# Editing a nanobody against an mRNA interferase

The nanobody covers a surface of the mRNA interferase where the target's N-terminal segment and a later strand lie alongside helical patches. Every structure and binding outcome described here comes from computation, and none from measurement.

Target sequence: MSMSLLRRGQIVLVSFDPTVGSEARKTRPAVVVSNNAANSVAARSSQATITVLPVTSNTARVLPFQVLLPTDATGLDRDSKAQAEQVRTISVTRVIRPVGWVPAELMGAIDEALRVHLSL

Starting nanobody: EVQLLESGGGEVQPGGSLRLSCAASGFTYSNYNDSWYRQAPGKQREWVSHIASDGSKSYAESVKGRFTISRDNAKNTLYLQMSSLRAEDTAVYYCARVGFALGIITEVWGQGTLVTVKP

Co-folded model of the target and the binder:
Amino acid sequence: MSMSLLRRGQIVLVSFDPTVGSEARKTRPAVVVSNNAANSVAARSSQATITVLPVTSNTARVLPFQVLLPTDATGLDRDSKAQAEQVRTISVTRVIRPVGWVPAELMGAIDEALRVHLSL
Amino acid sequence: EVQLLESGGGEVQPGGSLRLSCAASGFTYSNYNDSWYRQAPGKQREWVSHIASDGSKSYAESVKGRFTISRDNAKNTLYLQMSSLRAEDTAVYYCARVGFALGIITEVWGQGTLVTVKP
């Protein structure tokens, strides 16, 4: 048995809805980016939502609104990237399990990727 | 203490069926999600199926249409009905429960049950 907090910077495995058309539902890691007050509420209610950045292992090109996530720093099984351009809200029922953490020094890059994408 | 115990693994011919069970004990959580995973020799553990606290279900593409996840909350037991089994389904199958309480994610794993699909 292991325990962790549901907090900003956590990496979780998520079951995402199918995209347009007949595509099957896909599971991908995602970085929690919602604030921790909201995350604490979500941890207590199956009807609550959190905000996440999907993660992909396709790292051939890393754009300014994306952040490289090394396997050895995060607990991911492969080098990956967070995609701020795909930021979305999910129900907490979509969270399958914890995977790892984005180190504090990389969370600044996550913040900047969001600012770039969202023009904040 | 929270525990998960898998059963129902064994040897089966291609095209055969098995039903895996995962008995949960020591749980007092009201908000939890359950999953099946599998690990073939020499490979990484992979997600197979998930049933959320609201009963919604999802499946890996490789098993969709052949496997069915279910849960009997009165018996605190998770199931995986496997049919049309193939050689590539040979693996140790694990159940896992993720509970959400008080800002904490709690993750519990079973020890696994071996499924072998013989040629």
């Amino acid at each position: 048995m292991s325990m962790s907090l549901l907090r900003r910077g956590q990496i979780v495995l998520v079951s995402f809805d199918p995209t347009v058309g007949s595509e099957a539902r896909k599971t991908r890691p995602a970085v929690v980016v919602s604030n921790n007050a909201a995350n604490s509420v979500a941890a207590r209610s199956s009807q609550a939502t959190i905000t996440v950045l999907p993660v992909t292992s396709n790292t051939a090109r890393v754009l300014p609104f994306q952040v490289l996530l090394p396997t050895d720093a995060t607990g991911l099984d492969r080098d990956s990237k967070a995609q701020a351009e795909q930021v979305r809200t999910i129900s907490v029922t979509r969270v399958i399990r914890p995977v790892g953490w984005v180190p504090a020094e990389l969370m600044g890059a996550i913040d900047e990727a969001l600012r770039v994408h969202l023009s904040l | 203490e929270v525990q998960l115990l898998e059963s129902g693994g064994g040897e089966v011919q291609p095209g055969g069926s098995l039903r895996l069970s995962c008995a949960a004990s020591g749980f007092t959580y009201s908000n939890y999600n359950d999953s099946w995973y599998r690990q073939a020799p020499g490979k990484q553990r992979e997600w197979v199926s998930h049933i959320a606290s609201d009963g919604s279900k999802s499946y890996a593409e490789s098993v969709k249409g052949r496997f069915t996840i279910s849960r009997d909350n009165a018996k605190n037991t998770l199931y995986l009905q496997m049919s049309s089994l193939r050689a590539e389904d040979t693996a140790v199958y694990y159940c896992a429960r993720v509970g959400f309480a008080l800002g904490i994610i709690t993750e519990v794993w079973g020890q696994g049950t071996l499924v072998t699909v013989k040629p």

Residues are numbered sequentially along each chain, not by an antibody scheme. At the start, the binder's CDR3 makes backbone hydrogen bonds with target S2, S4 and L6, while binder W47, Y37 and W109 cover target I96 and R97. Each trial edits the best design so far, called the reference, and is compared with it.

## Trial 1: H50→N/T106→I

With H50→N/T106→I, the nanobody is predicted to bind far more tightly than the starting design. In CDR2, N50 still rests against target I96, and in CDR3, I106 still meets target M1. Binder N33 gains packing with target I96 and binder W47 with target L13, although CDR2 packing at target T93 and the backbone bond to target L6 are lost.

A smaller residue at 50 may let its neighbours settle, and isoleucine plausibly suits methionine better than polar threonine does. Neither edit can take sole credit, and both are carried forward.

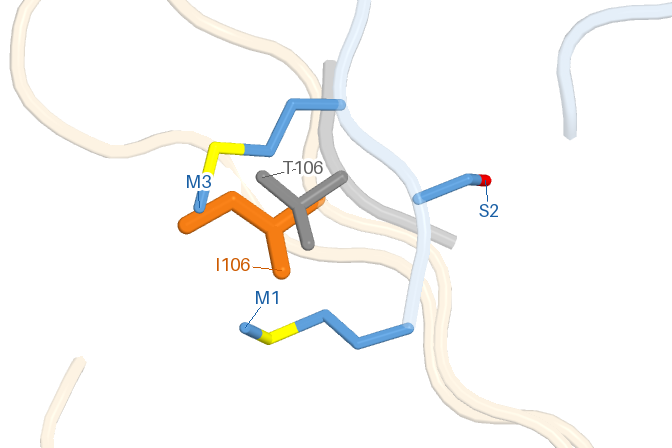
T106→I beside target M1, S2 and M3, with the old side chain gray, the new one orange and target residues blue. In every panel, a dashed line is a polar contact in that particular model; the text follows the consensus of the predictions, so the two can differ.

## Trial 2: I105→L/I106→Q

I105→L/I106→Q is expected to make a much worse binder. In CDR3, L105 keeps the backbone bond to target S4 and contact with target L6, but loses target P98. Binder Q106 reaches target M3 as well as M1, placing a polar amide against two nonpolar side chains. Binder N33 also loses its packing with target I96. Poorer hydrophobic fit may outweigh the contacts gained elsewhere.

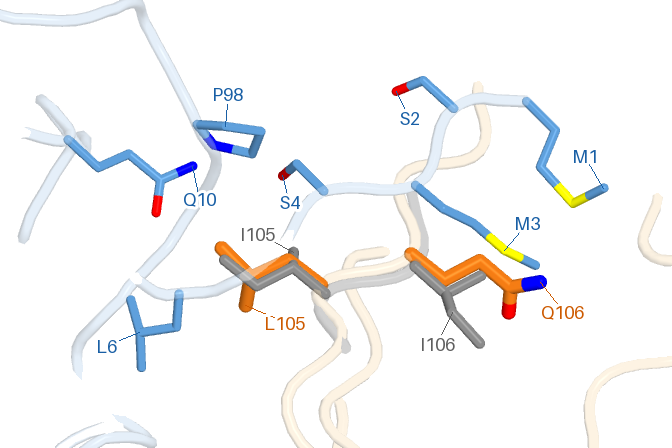
I105→L/I106→Q with target M1, M3, S4, L6 and P98.

## Trial 3: N33→M/I106→W

Predicted affinity after N33→M/I106→W stands far below that of the reference. The complex cannot be modelled reliably, so its new contacts are unknown. Methionine lacks the amide with which N33, in CDR1, bonds to the backbone of target V95 and I96, and tryptophan may be too bulky beside target M1. Either edit could be responsible.

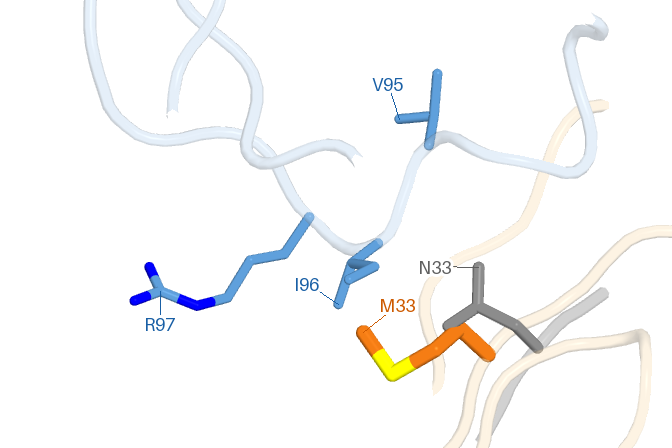
N33→M with target V95, I96 and R97.

## Trial 4: N50→V/S53→L

With N50→V/S53→L, modelled binding is much looser than the reference's. Binder V50 still contacts target I96, while L53, also in CDR2, gives up serine's faint contact with target T93. Framework W109 loses its packing against target R97. These modest shifts do not clearly explain so large a drop.

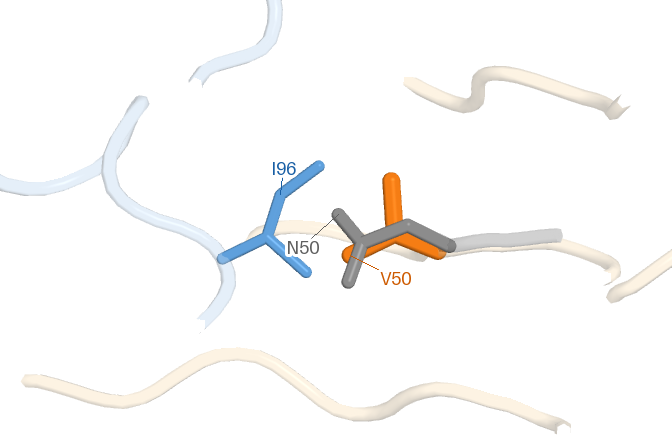
N50→V beside target I96.

## Trial 5: S58→I/E107→A

S58→I/E107→A gives what is predicted to be a far worse binder, with no dependable placement on the target. In the reference, binder S58 only grazes target S15, R25 and T27, whereas binder E107 forms a salt bridge with target R97 and lies against target P98. Removing that charge is a plausible cause, though the edits are not separated.

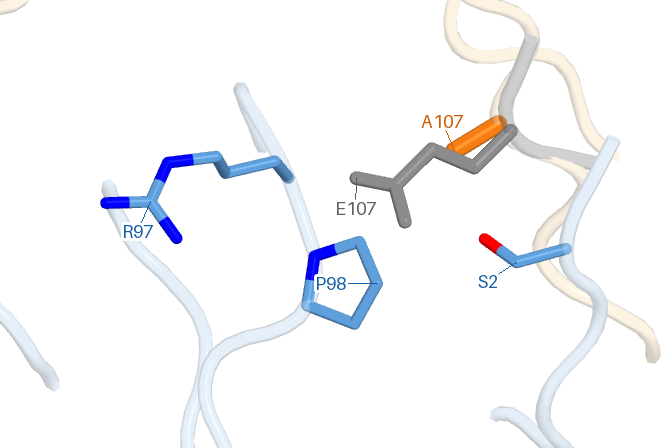
E107→A with target S2, R97 and P98.

## Trial 6: A52→S/F100→L

Computed affinity after A52→S/F100→L is about level with that of the reference, which is retained. Binder position 52 skims target T93 before and after. In CDR3, L100 keeps target V92 but loses the phenylalanine's contacts with target A43 and V95, suggesting that a smaller hydrophobic group can suffice.

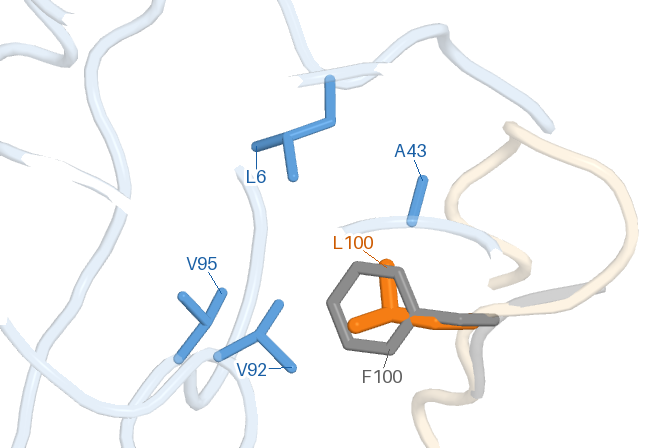
F100→L among target L6, A43, V92 and V95.

## Trial 7: A52→N/F100→L

A52→N/F100→L is predicted to loosen binding greatly. Binder L100 again holds only target V92, while N52 brushes target S15, T93 and R94. This design differs from the previous one only at 52, which implicates asparagine, at least alongside L100. Its larger amide may fit poorly, although such light contacts do not establish why.

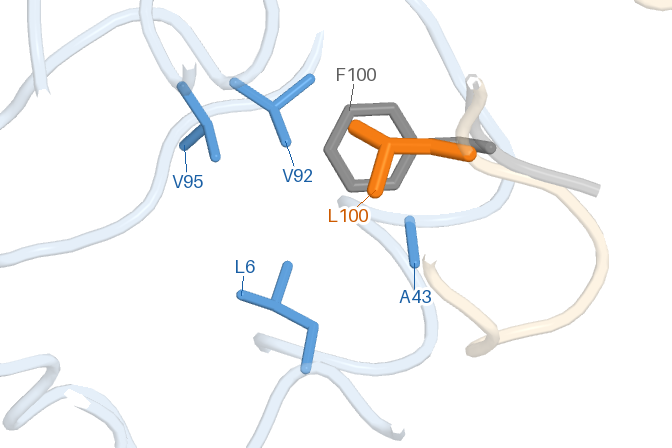
F100→L with target L6, A43, V92 and V95.

## Trial 8: S53→N/S58→F

S53→N/S58→F is expected to yield a worse binder. Both CDR2 serines make only marginal contact, whereas N53 presses against target T93 and F58 against target S15, R25 and R94. Binder N33 and N50 gain hydrogen bonds, but framework W47 loses target I96. The added contacts may come at the expense of more valuable hydrophobic packing.

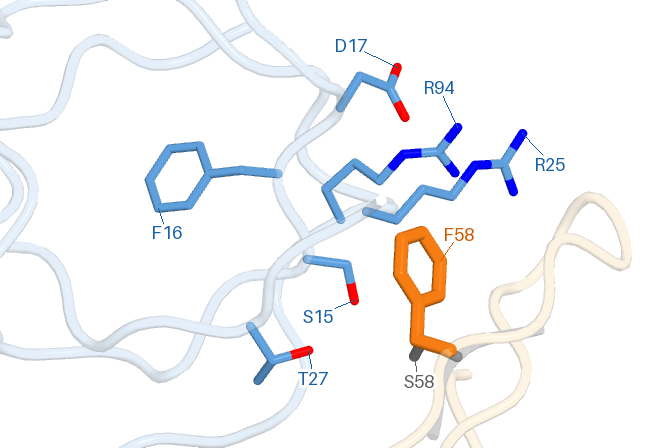
S58→F with target S15, R25, T27 and R94.

## Trial 9: L102→V/G103→H

Modelled affinity after L102→V/G103→H falls below that of the reference. In CDR3, V102 turns a glancing contact with target R44 into firmer packing, and H103 forms a hydrogen bond with target S40, which glycine only skims. These gains do not explain the decline; the loop may need glycine's backbone freedom.

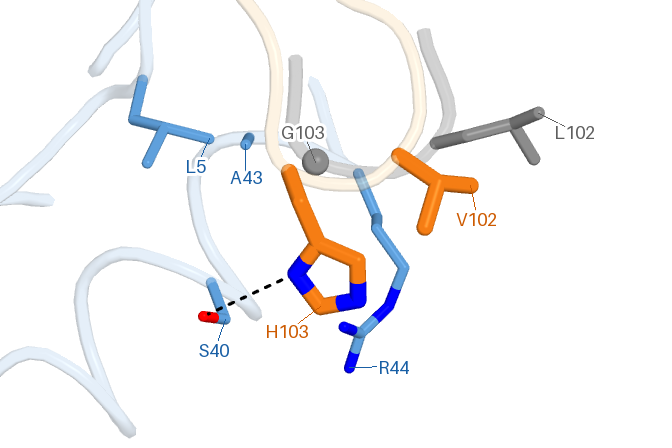
L102→V/G103→H with target L5, S40, A43 and R44.

## Trial 10: N33→S/N50→S

With N33→S/N50→S, the nanobody is predicted to bind far more loosely. Both serines still touch target I96, but S33 keeps only the bond to that residue's backbone, losing the one to target V95. Binder W47 loses target L13 and I96, and binder F100 loses target A43. Serine may be too short to maintain this arrangement, despite new hydrogen bonds to target R97 and S15.

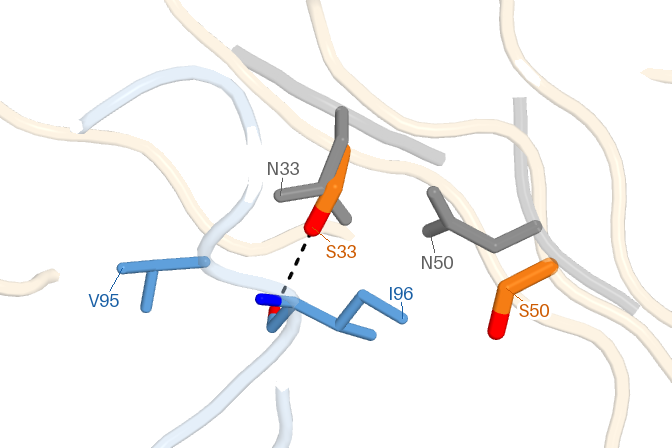
N33→S/N50→S beside target V95 and I96.

## Trial 11: N50→H/S58→A

N50→H/S58→A makes a much worse binder in the prediction. Binder H50 retains contact with target I96, and A58 settles against target R25. However, binder N33 no longer packs against target I96, nor binder W47 against target L13. These are the contacts that appear when histidine is replaced in trial 1, suggesting that its ring disturbs them, although A58 may contribute.

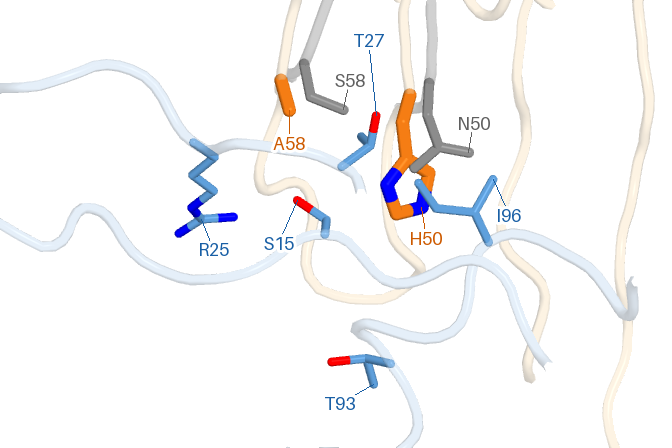
N50→H/S58→A with target S15, R25, T27 and I96.

## Trial 12: D54→Y/I106→T

Expected affinity after D54→Y/I106→T lies far below that of the reference, and no trustworthy bound arrangement emerges. Binder D54, in CDR2, has no consistent target contact in the reference, while I106 rests on target M1. Threonine may weaken that nonpolar contact, but the bulky tyrosine could also be disruptive.

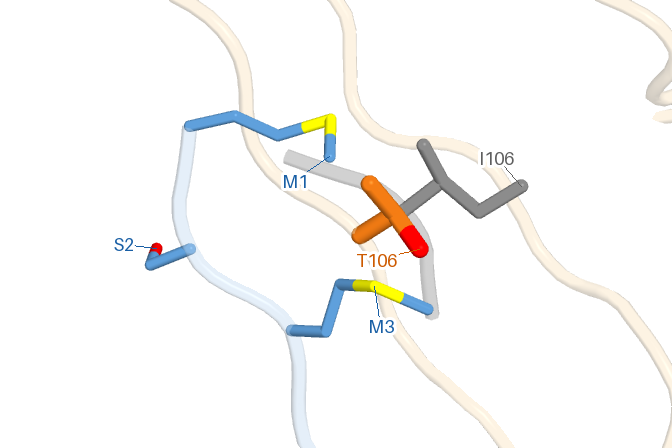
I106→T beside target M1, S2 and M3.

## Trial 13: G99→A

G99→A is predicted to tighten binding. Neither residue makes lasting contact with the target, so the contacts offer no explanation. Alanine restricts the backbone more than glycine does and may steady CDR3 in its bound shape. The edit joins the reference.

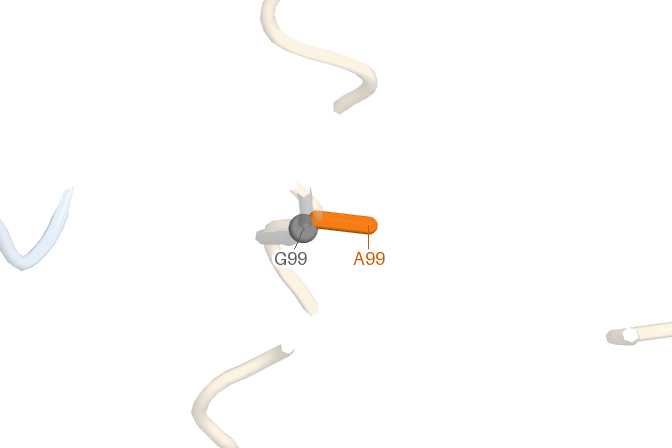
G99→A, with no target residue near enough to be drawn.

## Trial 14: L102→W

L102→W is computed to give a worse binder. Leucine at this CDR3 position only brushes target R44, and tryptophan makes similarly faint contact with target A43 and R44. The larger ring appears to add bulk without finding a surface to bury itself against.

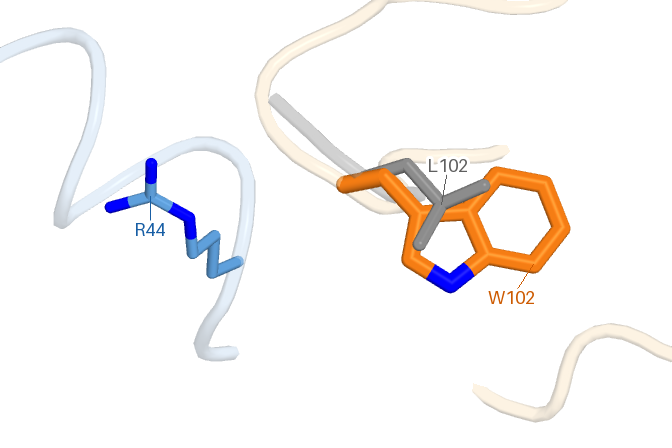
L102→W beside target R44.

## Trial 15: A101→Y/I104→L

Predicted affinity after A101→Y/I104→L stands above that of the reference. In CDR3, position 101 remains in light contact with target A43, while position 104 shifts its packing from target M3 to L5. Leucine's shape may suit the target's N-terminal segment better, but tyrosine's share is unknown. Both edits are carried forward.

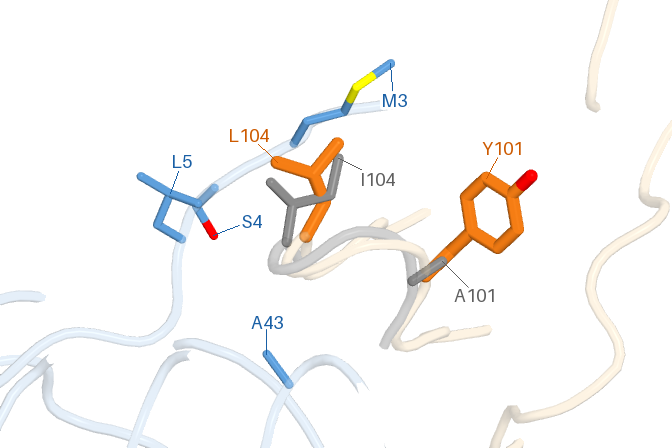
A101→Y/I104→L with target M3, S4, L5 and A43.

## Trial 16: S35→A

With S35→A, modelled binding is far looser than the reference's. S35, in CDR1, scarcely reaches target I96, and alanine has no stable target contact. Yet binder N33 loses both its hydrogen bond and its packing with target I96, bonding to the backbone of target T93 instead. The serine hydroxyl may therefore help to position N33.

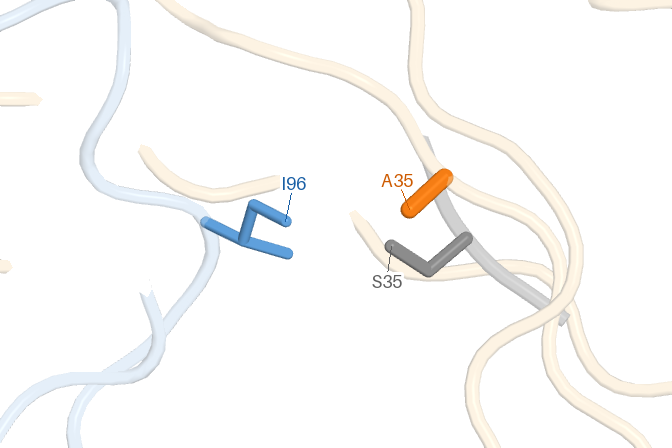
S35→A beside target I96.

## The final design

The best design is that of trial 15, which carries H50→N/G99→A/A101→Y/I104→L/T106→I. It is predicted to bind far better than the start, with a confidently modelled interface.

Final sequence: EVQLLESGGGEVQPGGSLRLSCAASGFTYSNYNDSWYRQAPGKQREWVSNIASDGSKSYAESVKGRFTISRDNAKNTLYLQMSSLRAEDTAVYYCARVAFYLGLIIEVWGQGTLVTVKP

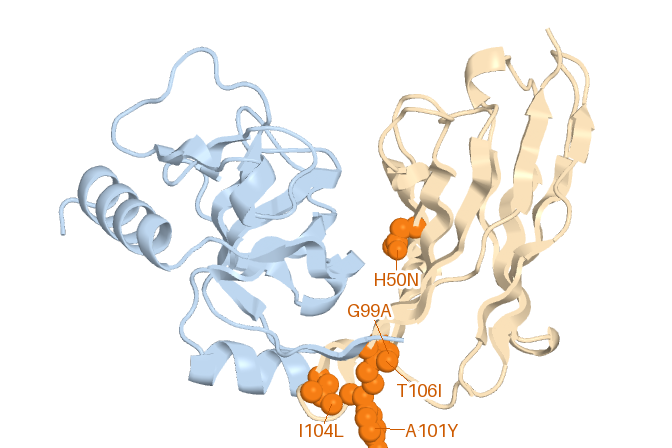
The whole final complex, with the target pale blue, the binder pale orange and side chains that differ from the start as orange spheres.

## What this target wants from a binder

Along target V95 to P98, the predictions favor combined polar and hydrophobic contact. Binder N33 supplies an amide for the target backbone, apparently supported by S35, while N50 and aromatic W47 cover target I96. Target R97 is met by acidic E107 and aromatic Y37 and W109 on the binder.

At the target's N-terminus, they favor backbone pairing through binder positions 105 and 107, with aliphatic L104, I105 and I106 against the nonpolar side chains. Alanine is preferred to glycine at binder position 99, and position 100 appears to accept phenylalanine or leucine against target V92.

The predictions disfavor alanine at binder position 35, tryptophan at 102 and asparagine at 52. Paired edits also caution against replacing binder N33, N50, I106 or E107, and against gaining peripheral contacts at the cost of packing around target I96.